# Tuning an antibody Fv against a CinA C-terminal domain

The antibody covered a largely helical surface of a CinA C-terminal domain-containing protein from Actinomycetota. This surface included the first and last helices, a neighboring strand and the proline-rich tail.

Target sequence: MSAARVVEALRLAGQTVATAESLTGGLLCAALVDVPGASAVVRGGVVAYAPEVKVDVLGVAADVVAERGTVDRLTAEQMALGARRELGADWAVSTTGVAGPDPSEGKPVGTVFVAVVGPAGSRVIDLHLEGDRRAVREQTVAAALSALVARVEEQNDPAPR

Starting Fv: VH: QVELVQSGAEVKKPGESLKISCKGSGYNLKLFWIGWVRQAPGKGLEWMGEINLESSFTEYSPSFQGQVTISADKSISTAYLQWSSLKASDTAMYYCARLRRLFGKRSYWGQGTLVTVSS VL: DIALTQPASVSGSPGQSITISCTGTSSGNGLFAYFSWYQQHPGKAPKLMIYEDSKRPSGVSNRFSGSKSGNTASLTISGLQAEDEADYYCSSEDVINDVLVFGGGTKLTVL

In silico complex, binder last:
Amino acid sequence: MSAARVVEALRLAGQTVATAESLTGGLLCAALVDVPGASAVVRGGVVAYAPEVKVDVLGVAADVVAERGTVDRLTAEQMALGARRELGADWAVSTTGVAGPDPSEGKPVGTVFVAVVGPAGSRVIDLHLEGDRRAVREQTVAAALSALVARVEEQNDPAPR
Amino acid sequence: QVELVQSGAEVKKPGESLKISCKGSGYNLKLFWIGWVRQAPGKGLEWMGEINLESSFTEYSPSFQGQVTISADKSISTAYLQWSSLKASDTAMYYCARLRRLFGKRSYWGQGTLVTVSS
Amino acid sequence: DIALTQPASVSGSPGQSITISCTGTSSGNGLFAYFSWYQQHPGKAPKLMIYEDSKRPSGVSNRFSGSKSGNTASLTISGLQAEDEADYYCSSEDVINDVLVFGGGTKLTVL
Repeated sequence: MSAARVVEALRLAGQTVATAESLTGGLLCAALVDVPGASAVVRGGVVAYAPEVKVDVLGVAADVVAERGTVDRLTAEQMALGARRELGADWAVSTTGVAGPDPSEGKPVGTVFVAVVGPAGSRVIDLHLEGDRRAVREQTVAAALSALVARVEEQNDPAPR
Repeated sequence: QVELVQSGAEVKKPGESLKISCKGSGYNLKLFWIGWVRQAPGKGLEWMGEINLESSFTEYSPSFQGQVTISADKSISTAYLQWSSLKASDTAMYYCARLRRLFGKRSYWGQGTLVTVSS
Repeated sequence: DIALTQPASVSGSPGQSITISCTGTSSGNGLFAYFSWYQQHPGKAPKLMIYEDSKRPSGVSNRFSGSKSGNTASLTISGLQAEDEADYYCSSEDVINDVLVFGGGTKLTVL
């Protein structure tokens, strides 16, 4: 569904993508890899589950994590920027949020940020999802794929002639 | 200018097949998608699905999956909406459109094709 | 299931401001991130008036403005004119189910 459309859009554009995943734990990258032909467009991903991995591997600023937390718009954006840089992709998508069952960092279950970073900049979507832990993680994957495909297609939309 | 021009109005009986068309012009990018939107008489707009004209990759709204066929002929920049067996409830105005789903400041709409299905 | 609910009709006098609401229903697990608004005159295709909640495409009068609070989007038309009489539809993508959704539409009458 959205994963197949993402792979097709990237293939048509001649562009690549990387993932930076926290709460989704690799589910986003797996959804992309499930699509035949994904190897032409998917560079890979980083599962930056622990806060220090976000800093050490993806280059999220330590003071951003300390002051704003791991579930934050700026953290999500920096995770995607880091994955894009480290994996040499044209695009990157990040996921970070509270899957539950308990709140975290003073934020309720279902608080999720998705960032999409591409050649022309970034977009961040903040989400308030319902359901148990698995449902929150799976909905995050669906939303991330939708955000990525929308950005890729918007960038290459036909211009008037 | 990007333009979407649709085939003319159709009057049909239940059980007949139909294929209506939407021809695009004024573009040259590979990522051009054409969507189909239904508007039943006196009702609102419903997204049916969309197709990439270059690759024929197609997505359907769950409500319309299996009810219609969306196809394309890239050599003439044309998308199609097709029924194998029309029902009276298929009576509606059908628009083709280039819609931005999540992000986007542009939309392009065809003029509409009125399909009337009656005995 | 997933729906965007609008009032069936609204009315106003020339020069007044009116607001049309659009609320996502909770009957499904849908999630609407950004809203668009379309104007449709009788016999014509819809025209995009507002995108990404509050932005106007080039060529759309600044009398049209959009906003969002929670799962409710609003279209405000100030300085109402006779030509504004039309049907208005909100639209948003359900990013969970990957479906584009339109509201039921609102008929605006200028009295």

All structures here were modeled, so every effect on binding is a prediction rather than a measurement. Antibody residues are marked heavy or light and numbered sequentially along each chain; unmarked residues belong to the target.

At the start, heavy Trp33 and Phe57 lay against Arg5 on the first helix, while heavy Glu50 and Glu59 formed salt bridges with it. Heavy Leu102 and Phe103 covered the last helix around Ala150. This design was the first running best.

## The tail and the heavy-chain loops

Once heavy F32R + R101S was made, the antibody was predicted to grip the target far more loosely than the running best. Heavy Phe32 had rested on Pro158, while heavy Arg101 had held its positive charge near Arg5. The variant could not be placed reliably on the target. Losing an aromatic ring against proline may have hurt, but the two changes could not be judged separately.

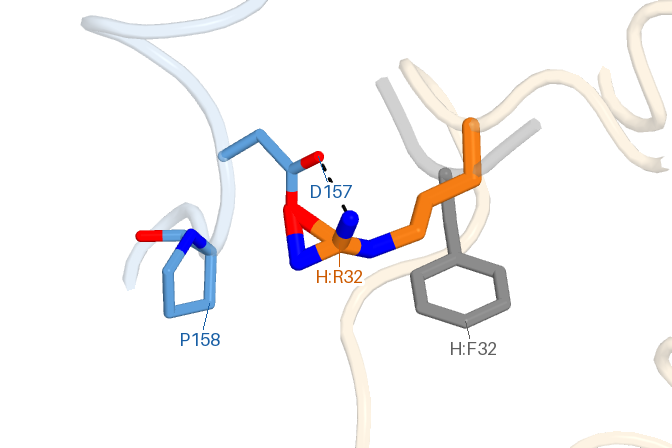
Heavy F32R is shown near Asp157 and Pro158, with the old side chain gray, the new one orange and target residues blue. Dashes in these pictures mark polar contacts in a single prediction; only those that persist from model to model count as bonds in the text.

Heavy R106L had a strongly unfavorable effect on predicted binding. This CDR-H3 arginine had leaned on Pro160, and the leucine variant had no dependable pose. A purely hydrophobic side chain may be a poor fit beside the tail.

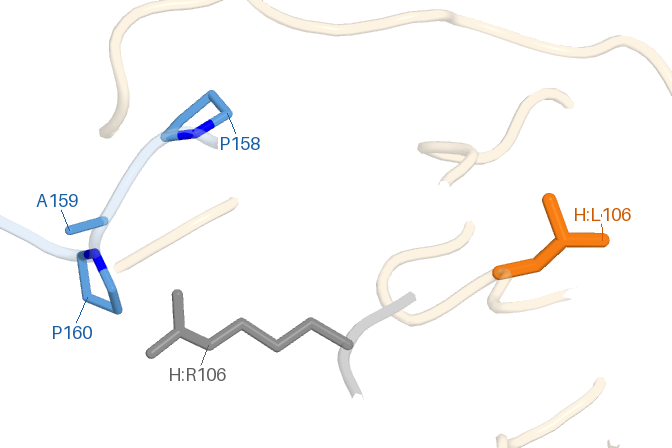
Heavy R106L is laid onto the earlier design's pose beside Pro158, Ala159 and Pro160.

## The light-chain edge

The light A33F + I96Q variant looked like a far worse binder in the model. Light Ala33 in CDR-L1 had grazed Ile125, and light Ile96 in CDR-L3 had packed against Gln139. The new contacts were uncertain, so either the rigid phenyl ring or the polar glutamine could have been responsible.

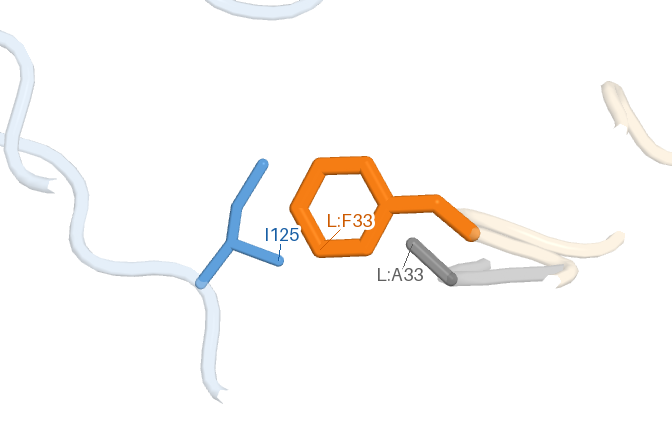
Light A33F is laid onto the earlier design's pose beside Ile125.

Light I96W underperformed the running best in predicted binding. A broad indole replaced the isoleucine against Gln139, and no trustworthy pose emerged. This site may prefer a compact aliphatic side chain.

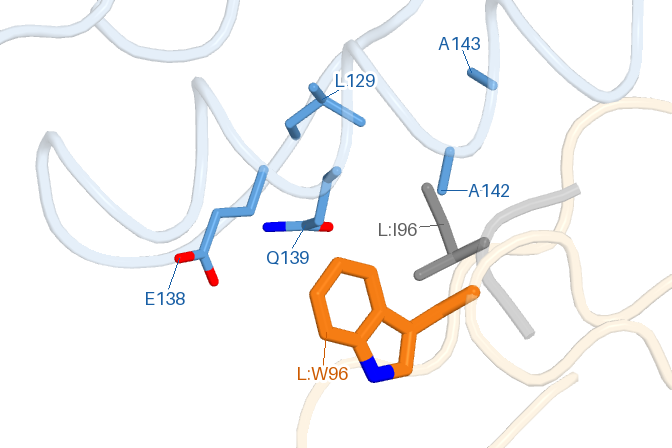
Light I96W is shown with Leu129, Glu138, Gln139, Ala142 and Ala143.

## Arg5 and the neighboring helix

With heavy E50W, predicted binding weakened sharply. The CDR-H2 glutamate had formed a salt bridge with Arg5, whereas the tryptophan's position remained unresolved. Removing a complementary charge while adding so much bulk probably disturbed the cluster around Arg5.

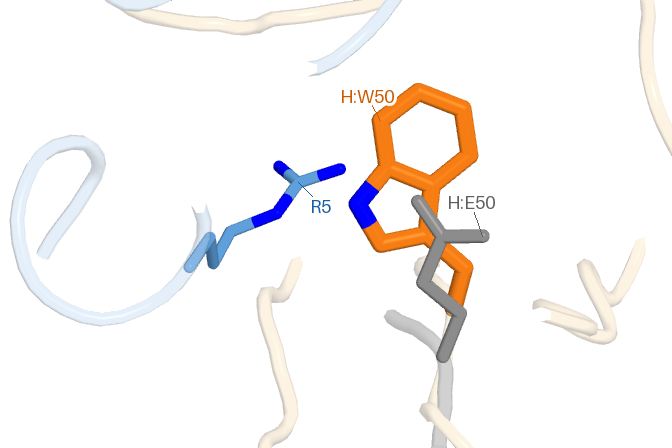
Heavy E50W is shown beside Arg5.

The heavy R101W variant was a worse predicted binder than the running best. It removed a positive charge near Arg5 but yielded no reliable arrangement of the complex. Relieving that repulsion was apparently not enough when the replacement was a large aromatic ring.

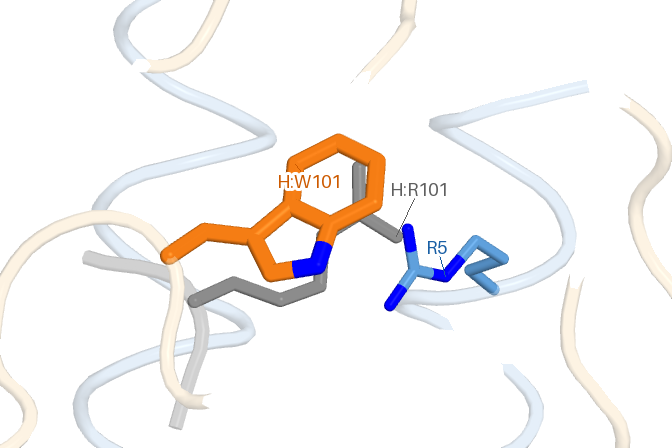
Heavy R101W is shown beside Arg5.

Once heavy R101N + light A33I was made, the antibody was expected to grip far more tightly, and this variant became the running best. Heavy Asn101 brushed Glu153 instead of presenting a like charge to Arg5. Light Ile33 packed against Ala143, where alanine had only skimmed Ile125.

The pose also shifted. Heavy Asn28 took over from heavy Phe32 against Pro158, and heavy Trp33 stopped packing on Glu153. Heavy Arg100 gave up its salt bridge with Asp157 and came against Arg5. A small neutral amide and fuller hydrophobic packing could both have helped, but neither change was tested alone.

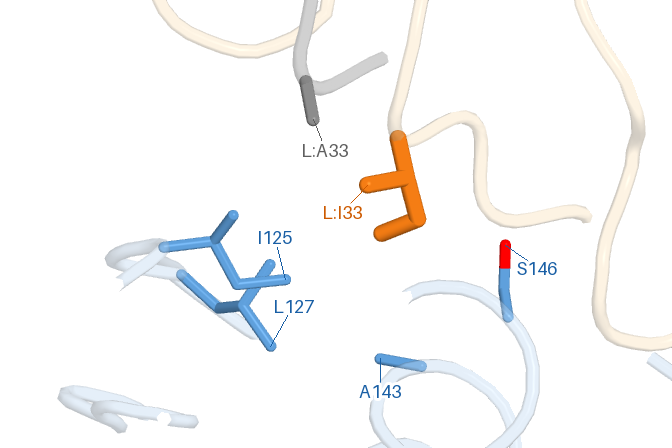
Light A33I is shown with Ile125, Leu127, Ala143 and Ser146.

## CDR-H1 beside the tail

Heavy Y27F was about neutral for predicted binding and was not kept. Tyrosine had rested on Pro158, which phenylalanine hardly reached. Elsewhere, light Tyr34 lost contact with Ile125, and light Lys55 was no longer near the like-charged Arg151. The hydroxyl seemed dispensable, although small gains and losses may have canceled.

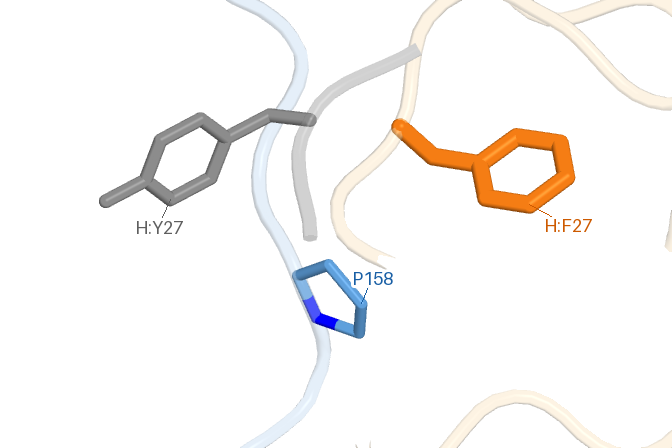
Heavy Y27F is shown beside Pro158.

## CDR-H2 on the first helix

The heavy N52L variant looked like a better binder in the model and became the running best. Asparagine had scarcely touched Leu12, whereas leucine packed against it. Pairing two aliphatic side chains plausibly shielded this hydrophobic spot from water.

Arg5 also switched a salt bridge from heavy Glu50 to light Glu93, while heavy Tyr27 and Asn28 let go of Pro158. Those lost contacts were apparently not essential in this pose.

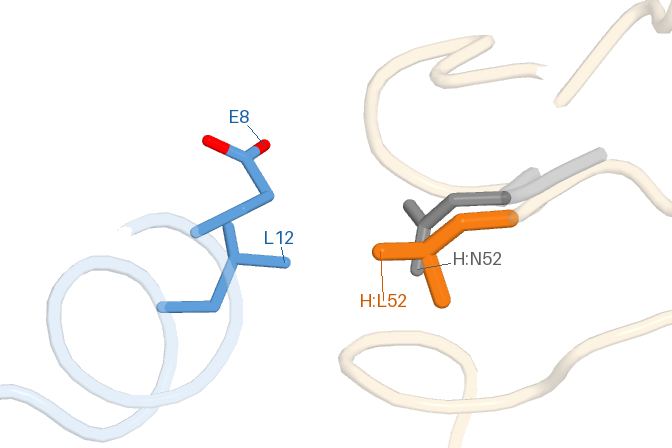
Heavy N52L is shown with Glu8 and Leu12.

Heavy E54R fell far short of the running best in predicted binding. Both side chains lay against Leu12, so the local contact did not explain the result. Farther away, the losses included heavy Leu31 against Ala9 and the bridge from light Glu93 to Arg5, while the gains included a hydrogen bond from heavy Arg106 to the Pro158 backbone. The charge reversal may have acted through the wider interface.

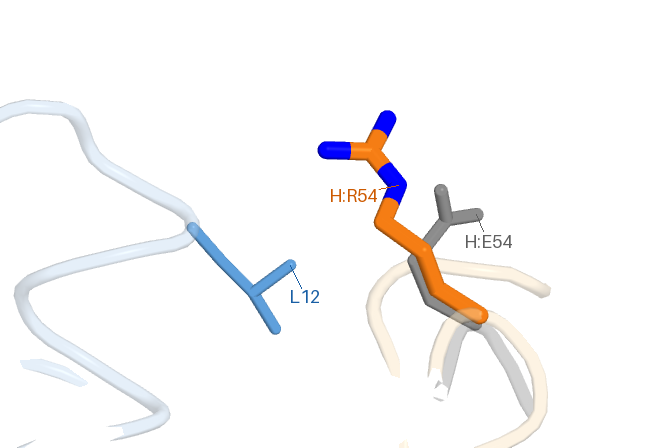
Heavy E54R is shown beside Leu12.

## CDR-L1 on the last helix

With light I33M, predicted binding held steady, and isoleucine stayed. Methionine met Ala143 just as isoleucine had, and light Tyr34 gained contact with Ala150. The site seemed to accept either a branched or a flexible hydrophobic side chain of moderate size.

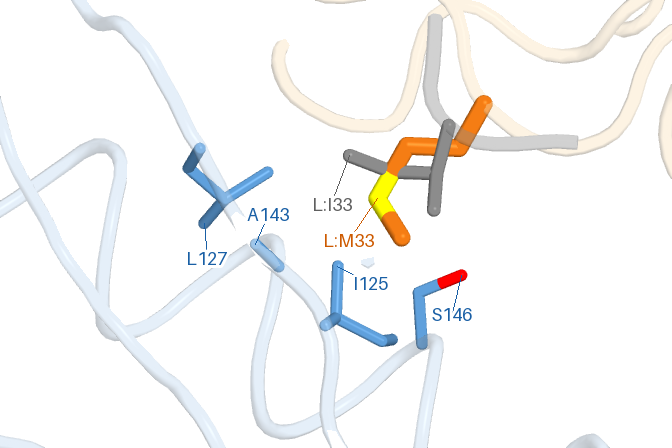
Light I33M is shown with Ile125, Leu127, Ala143 and Ser146.

## CDR-H3 and its surroundings

The heavy R100Q variant was a far better predicted binder and became the running best. Arginine had pressed against Arg5, putting two positive charges together, whereas glutamine made no lasting target contact. Heavy Glu50 regained its salt bridge with Arg5, heavy Glu59 hydrogen-bonded to Ser2, and heavy Leu31 reached Val152.

Some contacts disappeared, including a salt bridge between light Glu52 and Arg151. The likeliest explanation for the gain was relief of repulsion: a replacement can help without touching the target if it removes a conflict.

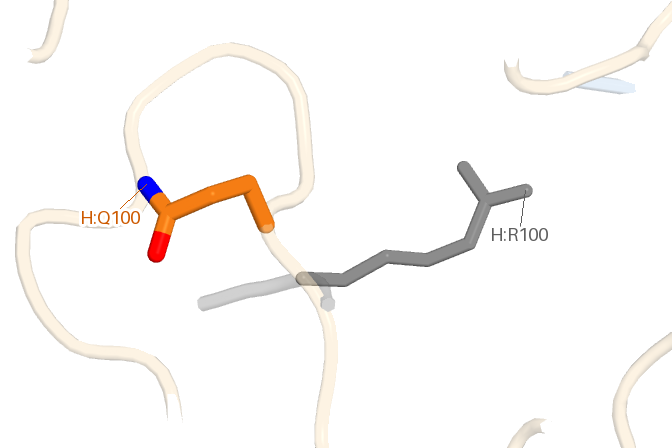
Heavy R100Q is shown with the old binder laid onto the new pose and no target residue close enough to draw.

Once heavy N101M + light E52W was made, the modeled grip became far looser. Heavy Asn101 had by then settled against Ala150 and hydrogen-bonded to its backbone, while methionine lay against Met1 and Arg5 instead. Light Trp52 replaced a salt bridge to Arg123 with simple packing. Heavy Phe103 also lost Arg123 and heavy Leu31 lost Val152, although light Tyr34 gained Ile125. Trading specific polar interactions for hydrophobic bulk probably hurt, but each change's share was unknown.

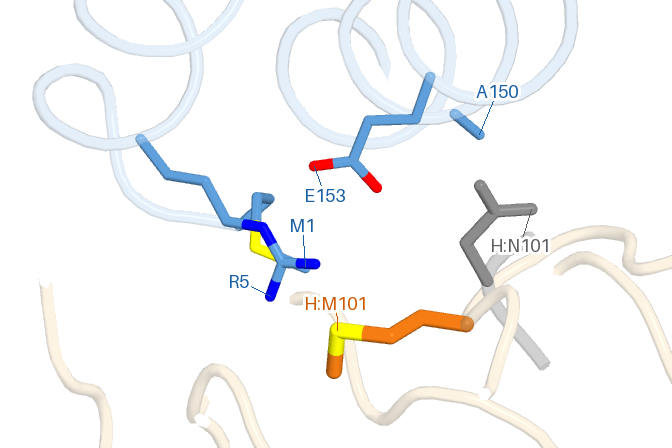
Heavy N101M is shown with Met1, Arg5, Ala150 and Glu153.

Heavy R106K had a roughly neutral effect on predicted binding, so arginine was retained. It had hydrogen-bonded to the Pro158 backbone and rested on Pro160, while lysine only grazed Pro160. Given how poorly leucine had fared in the starting design, charge or polarity may have mattered more here than those particular contacts.

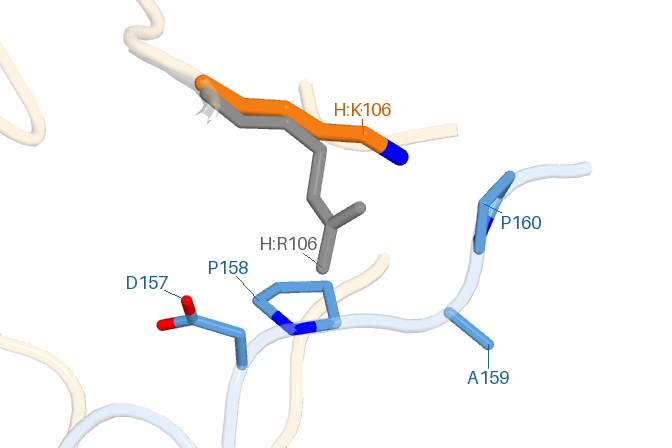
Heavy R106K is shown with Asp157, Pro158, Ala159 and Pro160.

## The whole interface

The overall best design carried heavy N52L + R100Q + R101N and light A33I. It was predicted to bind far better than the start, with a confidently modeled interface.

Final Fv: VH: QVELVQSGAEVKKPGESLKISCKGSGYNLKLFWIGWVRQAPGKGLEWMGEILLESSFTEYSPSFQGQVTISADKSISTAYLQWSSLKASDTAMYYCARLQNLFGKRSYWGQGTLVTVSS VL: DIALTQPASVSGSPGQSITISCTGTSSGNGLFIYFSWYQQHPGKAPKLMIYEDSKRPSGVSNRFSGSKSGNTASLTISGLQAEDEADYYCSSEDVINDVLVFGGGTKLTVL

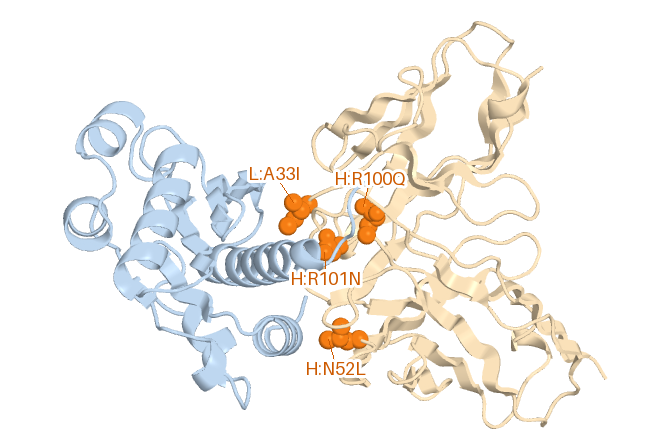
The final complex is shown with the target pale blue, the antibody pale orange and side chains that differ from the start as orange spheres.

The predictions favored surrounding Arg5 with acids at heavy 50 and 59 and aromatic rings at heavy 33 and 57, with neutral amides at heavy 100 and 101. They also favored medium-sized hydrophobic side chains at heavy 52 against Leu12, light 33 against Leu127 and Ala143, and light 96 against Gln139. Heavy Leu102 and Phe103 covered the last helix, while salt bridges joined heavy Arg98 to Asp157 and light Glu52 to Arg123. Beside the tail, heavy 106 accepted arginine or lysine.

The predictions argued against positive charge beside Arg5, arginine at heavy 54, leucine at heavy 106, and tryptophan at heavy 50, heavy 101 or light 96.